# Nanobody substitutions against a BD-FAE-like domain-containing protein

The target is a BD-FAE-like domain-containing protein from Enterococcus.

Target sequence: MKILPITMEDTQNKLTVHAMGYVMDTIPEIDPNRRRPAIIICPGGGYHRLSPRESEPVAIQMLALGYQAFILQYSVDAESFYPKQLFQLAHLIRYVRQHAMEFTVDPEKIVVAGFSAVGHLT

Starting nanobody, numbered sequentially rather than by an antibody scheme: QLQLVESGGGLVQAGGSLRLSCTASGSIIQEGWFRQGPGKEREFVAVIIVGLGRTYYVDSVKGRFTISRDNAKNTLYLQMNSLKSEDTAVYYCAAFLEDEDGGMYWGKGTRVTVSS

Every structure and effect on binding here is a computational prediction, and none has been measured.

## Valine in place of Gly51

The binder's Gly51 makes no steady target contact. Is valine tolerated there without loss of affinity?

Result: Yes, and predicted affinity even improves. Val51 rests against target Ile93, probably supplying nonpolar surface that glycine lacks. Elsewhere, binder Glu98 gains a salt bridge to target Arg97, while binder Gln30 and Gly103 lose hydrogen bonds. This mutant becomes the running best.

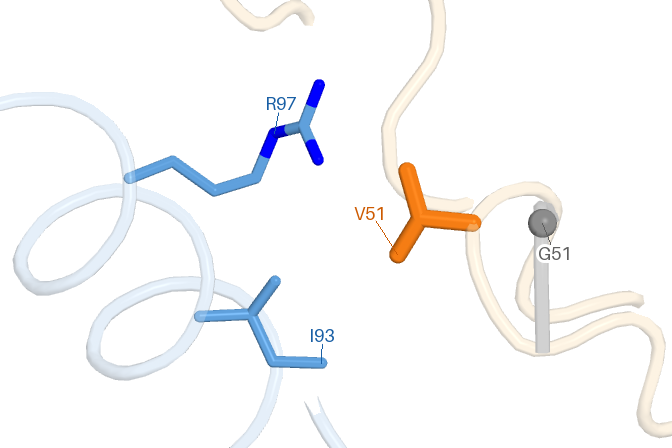
Valine (orange) in place of Gly51 (gray), with target Ile93 and Arg97 (blue). Throughout, dashed lines are the polar contacts of just the one model drawn; the description keeps to bonds found in a majority of the models.

## Methionine in place of Gln30

The binder's Gln30 lies against target Leu86 and Ala90. Would we regret ordering methionine here?

Result: No, modelled binding improves. Met30 keeps those contacts and adds target Phe87, while binder Glu100 gains a backbone hydrogen bond to target Gln98. A flexible, nonpolar chain likely suits this greasy helix face better than an amide. Met30 joins Val51 in the running best.

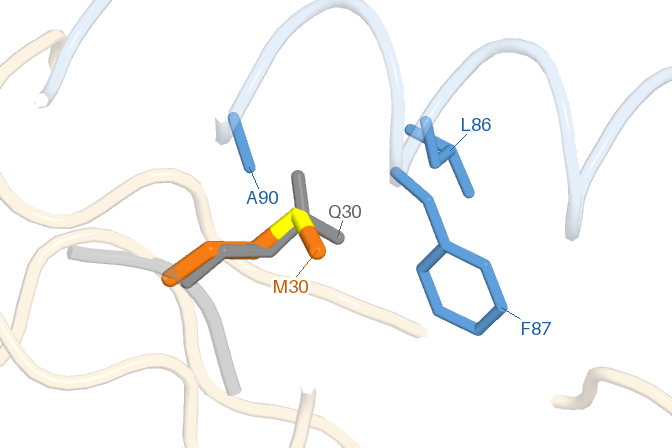
Methionine in place of Gln30, with target Leu86, Phe87 and Ala90.

## Tryptophan in place of Ile29

The binder's Ile29 touches target Ile93 and Arg94. If the running best acquires tryptophan here, which way does binding move?

Result: Sharply downward, by prediction. The mutant cannot be placed reliably on the target, so crowding by the large ring is only a guess. Ile29 stays.

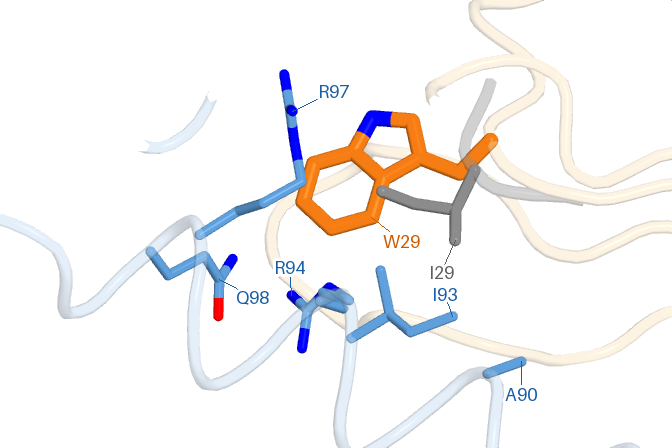
Tryptophan in place of Ile29, with target Ala90, Ile93, Arg94, Arg97 and Gln98.

## Aspartate, lysine and tyrosine in place of Ile29, Glu98 and Glu100

Binder Ile29 meets target Ile93 and Arg94, and binder Glu98 pairs with target Arg97. Backbone hydrogen bonds link both glutamates to target Gln98, and binder Glu100 to target Arg94. What affinity change should we expect from Asp29, Lys98 and Tyr100 together?

Result: A large predicted decrease, so none is kept. Asp29 takes over the salt bridge to target Arg97, Lys98 lies against that same arginine, and Tyr100 retains only the bond to target Arg94. Lost nonpolar packing and neighbouring positive charges may both contribute.

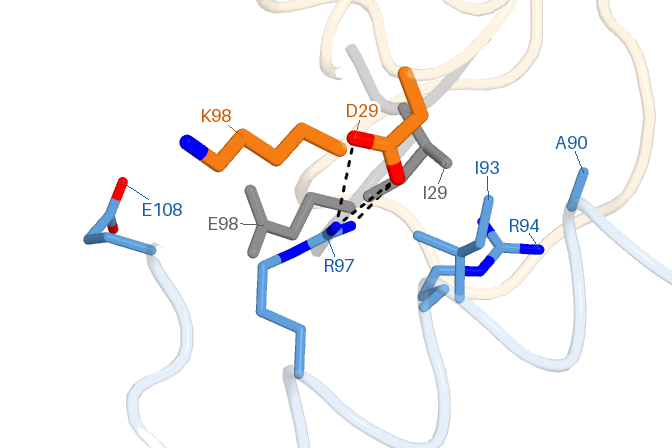
Aspartate and lysine in place of Ile29 and Glu98, with target Ile93, Arg94 and Arg97.

## Leucine, arginine and tyrosine in place of Ile29, Phe96 and Gly102

All three original binder residues contact target Arg94, with Ile29 also touching target Ile93, and Phe96 target Ala90 and His91. Would you call a mutant with Leu29, Arg96 and Tyr102 stronger or weaker?

Result: Much weaker in the prediction, and the set is dropped. No dependable bound arrangement emerges. Arg96 may repel target Arg94, but the substitutions cannot be judged separately.

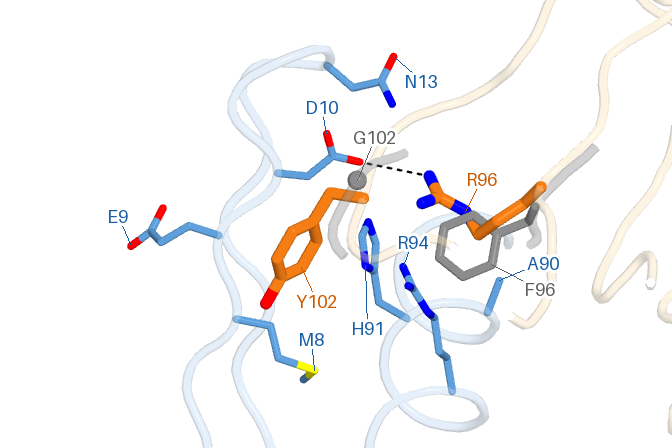
Arginine and tyrosine in place of Phe96 and Gly102, with target Asp10, Asn13, Ala90, His91 and Arg94.

## Aspartate in place of Phe96

The binder's Phe96 covers target Ala90, His91 and Arg94. Is the aspartate mutant a stronger binder?

Result: No, it is predicted to be far weaker, so Phe96 stays. Asp96 touches target Ala90 and forms a salt bridge with Arg94, but loses His91. The binder shifts, and its Phe34 and Leu52 lose packing contacts. An ion pair apparently cannot replace nonpolar coverage here.

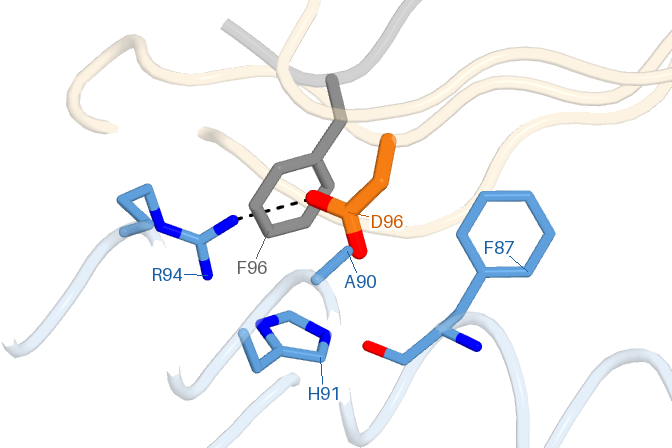
Aspartate in place of Phe96, with target Phe87, Ala90, His91 and Arg94.

## Lysine in place of Glu98

The binder's Glu98 makes a salt bridge to target Arg97 and a backbone hydrogen bond to target Gln98. Is lysine alone tolerated?

Result: No, computed affinity falls. The backbone bond survives, but Lys98 puts positive charge beside target Arg97, probably turning attraction into repulsion. Binder Glu100 also loses its bond to target Gln98. Glu98 is retained.

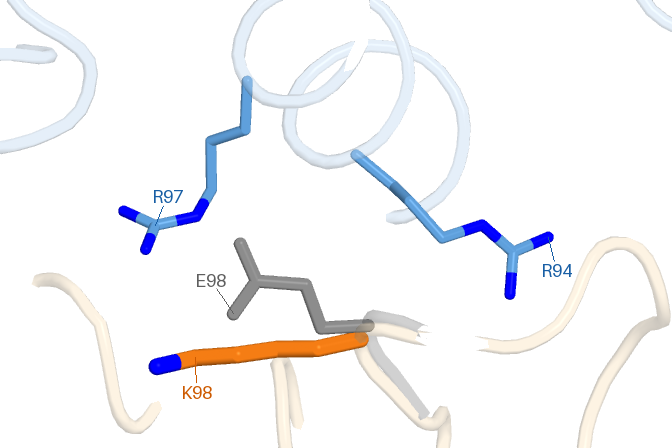
Lysine in place of Glu98, with target Arg94 and Arg97.

## Isoleucine in place of Val51

The binder's Val51 leans on target Ile93. Is isoleucine an order we would regret?

Result: Not really; predicted binding is about the same. Ile51 touches target Arg97 and Ile110 instead, and binder Leu52 leaves target Ile93. The exchange seems to balance out, and Val51 stays.

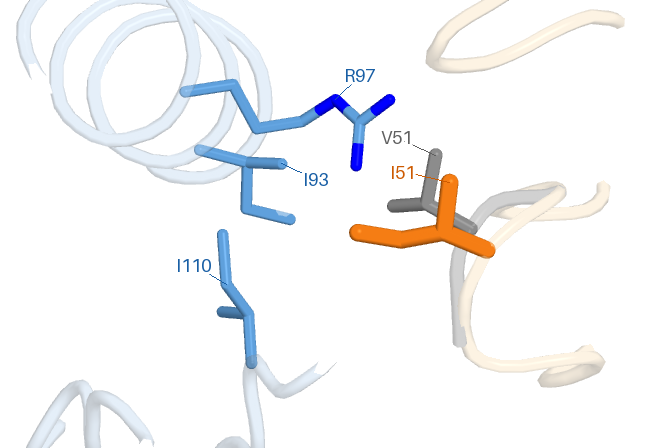
Isoleucine in place of Val51, with target Ile93, Arg97 and Ile110.

## Aspartate in place of Glu100

The binder's Glu100 makes backbone hydrogen bonds to target Arg94 and Gln98. Suppose it shortens to aspartate: where does binding go?

Result: Probably nowhere; the prediction stays flat. Asp100 keeps both bonds, which presumably depend little on side-chain length. The running best is unchanged.

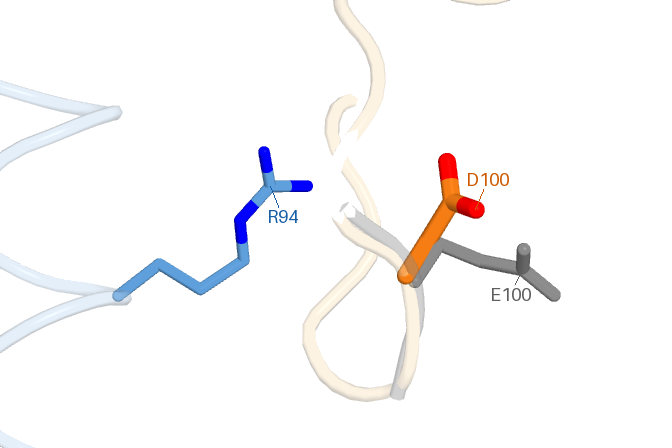
Aspartate in place of Glu100, with target Arg94.

## Tyrosine in place of Leu52 and Gly103, methionine in place of Glu98

Binder Leu52 contacts target Ile93 and Val112, binder Glu98 pairs with target Arg97, and binder Gly103 grazes target Asp10 and Gln12. What is the expected affinity change with Tyr52, Met98 and Tyr103?

Result: A large computed decrease, so all are discarded. Tyr52 hydrogen-bonds to the target backbone at Ile110 and Val111, and Tyr103 to target Thr11. However, Met98 cannot form the salt bridge, and binder Glu100 and Asp101 lose backbone bonds. These losses may outweigh the gains, though no single substitution can be blamed.

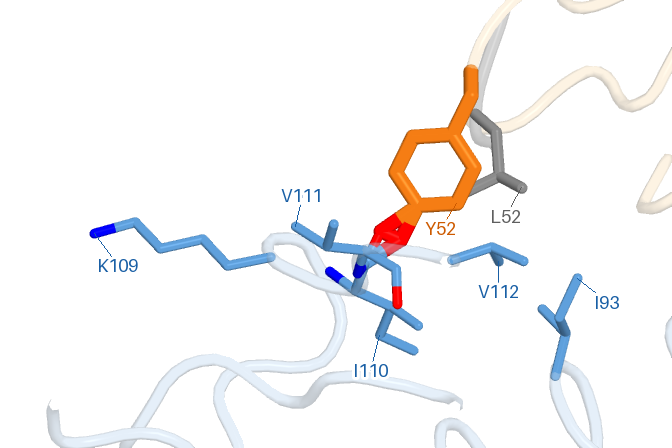
Tyrosine in place of Leu52, with target Ile93, Ile110, Val111 and Val112.

## Isoleucine in place of Phe96

The ring of binder Phe96 spans target Ala90, His91 and Arg94. Would isoleucine make a stronger or weaker binder?

Result: Weaker, as modelled, and it is not kept. Ile96 holds target His91 and Arg94 but misses Ala90, and binder Asp101 loses its backbone bond. Shape seems to matter alongside hydrophobicity, since isoleucine branches close to the backbone.

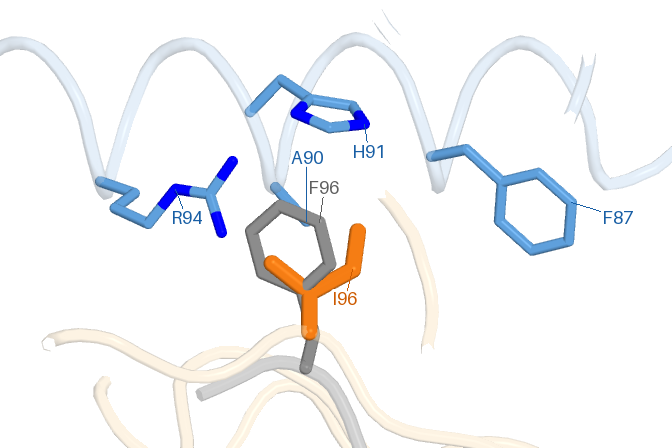
Isoleucine in place of Phe96, with target Phe87, Ala90, His91 and Arg94.

## Arginine in place of Asp101

The binder's Asp101 has a backbone hydrogen bond to target Arg94. Does the arginine mutant bind more strongly?

Result: No, predicted binding weakens, so Asp101 stays. Arg101 only brushes target Arg94, binder Leu97 loses its bond to that residue, and binder Phe34 comes off target Phe87. Like charges may unsettle the loop, even where the contacts run through backbone.

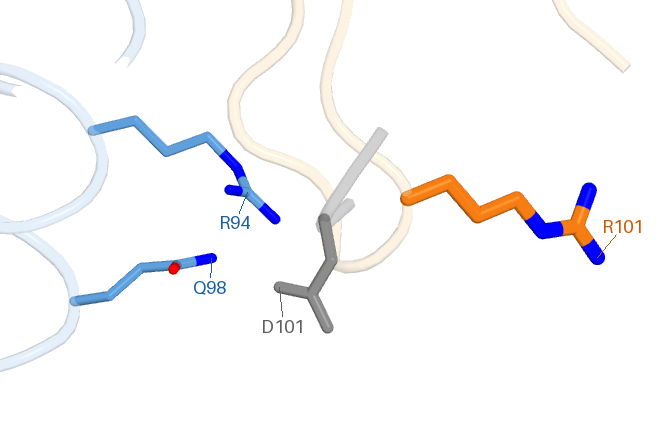
Arginine in place of Asp101, with target Arg94 and Gln98.

## Leucine, aspartate and phenylalanine in place of Phe96, Glu100 and Met104

Binder Phe96 covers target Ala90, His91 and Arg94, and binder Glu100 bonds to target Arg94 and Gln98. Binder Met104 touches target Phe87 and makes a backbone bond to target Gln12. Are Leu96, Asp100 and Phe104 tolerated together?

Result: Yes, and computed affinity rises, making this the running best. Leu96 and Asp100 preserve the old contacts. Phe104 spreads across target Phe87, Ala90 and His91, with backbone bonds to target Asp10 and Asn13. Binder Trp106 now engages target Asn13 and Phe87, although binder Asp101 loses its bond. Because Asp100 alone changes little, the gain probably involves Leu96, Phe104 or both.

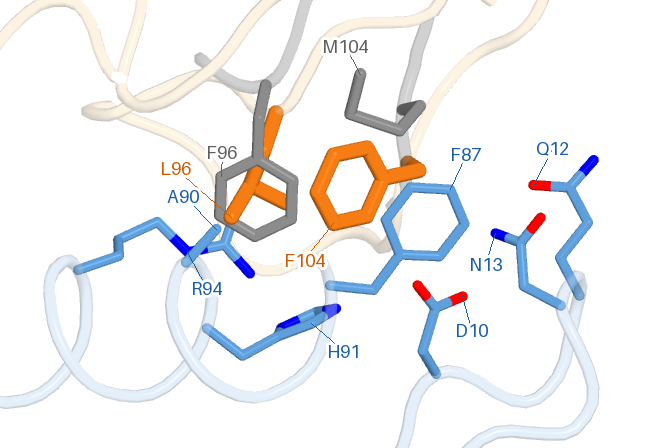
Leucine and phenylalanine in place of Phe96 and Met104, with target Asp10, Asn13, Phe87, Ala90, His91 and Arg94.

## Tyrosine in place of Ile29

The binder's Ile29 now nestles against target Ala90, Ile93 and Arg94. Would we regret ordering tyrosine?

Result: Probably; predicted binding is far worse, and Ile29 stays. Tyr29 touches the same residues, while binder Leu52 loses target Ile93. The ring may crowd the site, but the contacts do not explain so large a drop.

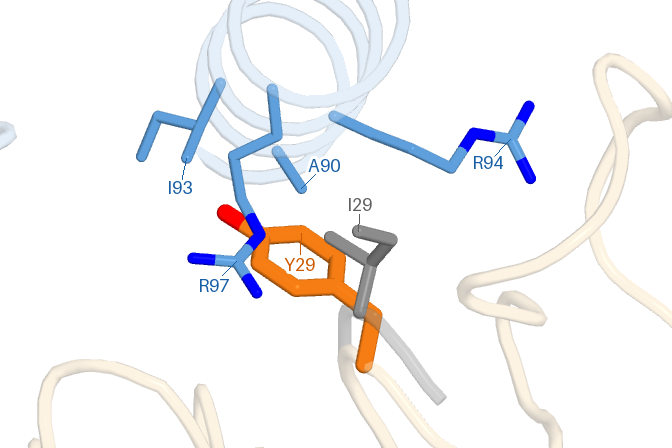
Tyrosine in place of Ile29, with target Ala90, Ile93, Arg94 and Arg97.

## Tryptophan in place of Met30

The binder's Met30 lies along target Leu86, Phe87 and Ala90. With tryptophan here, which direction does binding take?

Result: Downward, by prediction, so Met30 remains. Trp30 misses target Leu86, and neighbouring binder Ile29 loses target Ala90 and Ile93. The rigid ring likely fits this surface less closely than a flexible chain.

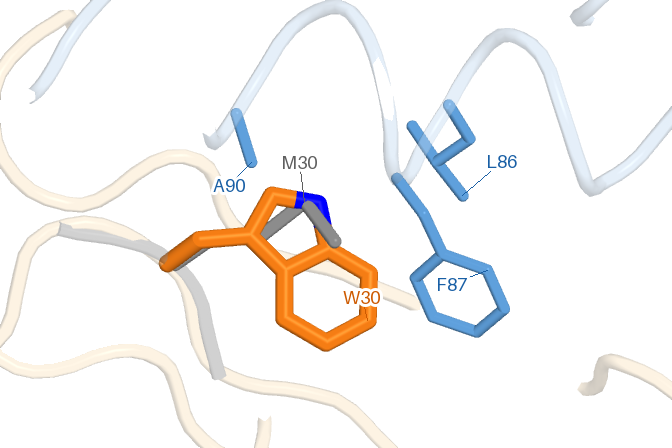
Tryptophan in place of Met30, with target Leu86, Phe87 and Ala90.

## Glutamate in place of Ile29

The binder's Ile29 contacts target Ala90, Ile93 and Arg94. What affinity change do you expect from glutamate?

Result: A predicted decrease, and Ile29 is kept. Glu29 still touches target Arg94 and gains a salt bridge to Arg97, while binder Asp100 forms another to target Arg94. These apparently fail to repay the lost packing against target Ala90 and Ile93.

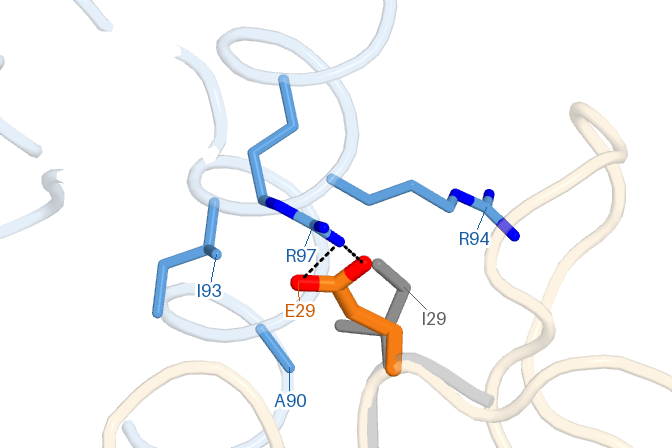
Glutamate in place of Ile29, with target Ala90, Ile93, Arg94 and Arg97.

## What this target wants from a binder

The best design overall carries the substitutions Met30, Val51, Leu96, Asp100 and Phe104. It is predicted to bind far better than the start, with a confidently modelled interface.

Final sequence: QLQLVESGGGLVQAGGSLRLSCTASGSIIMEGWFRQGPGKEREFVAVIIVVLGRTYYVDSVKGRFTISRDNAKNTLYLQMNSLKSEDTAVYYCAALLEDDDGGFYWGKGTRVTVSS

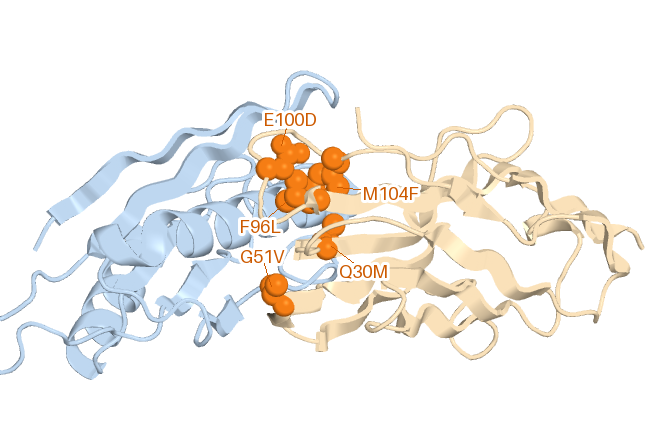
The whole final complex, with the target pale blue, the binder pale orange and side chains that differ from the start as orange spheres.

The predictions favor closely fitting nonpolar side chains along the target helix from Pro83 to Arg94. On the binder, that means isoleucine at 29, methionine at 30, and phenylalanine or leucine at 96, with leucine seen only alongside Asp100 and Phe104. Valine or isoleucine serves at 51. Binder Phe34, Phe44, Leu52, Tyr56 and Trp106 complete the packing.

Around target Arg94, Arg97 and Gln98, the predictions favor an acidic binder loop with backbone hydrogen bonds from positions 97, 98, 100 and 102. Binder Glu98 supplies the salt bridge, and either acid suits position 100.

They disfavor positive charge at binder positions 98 and 101, large rings at 29 and 30, and isoleucine at 96. Acids at 29 or 96 also fare poorly, even when they trade nonpolar contact for a new salt bridge.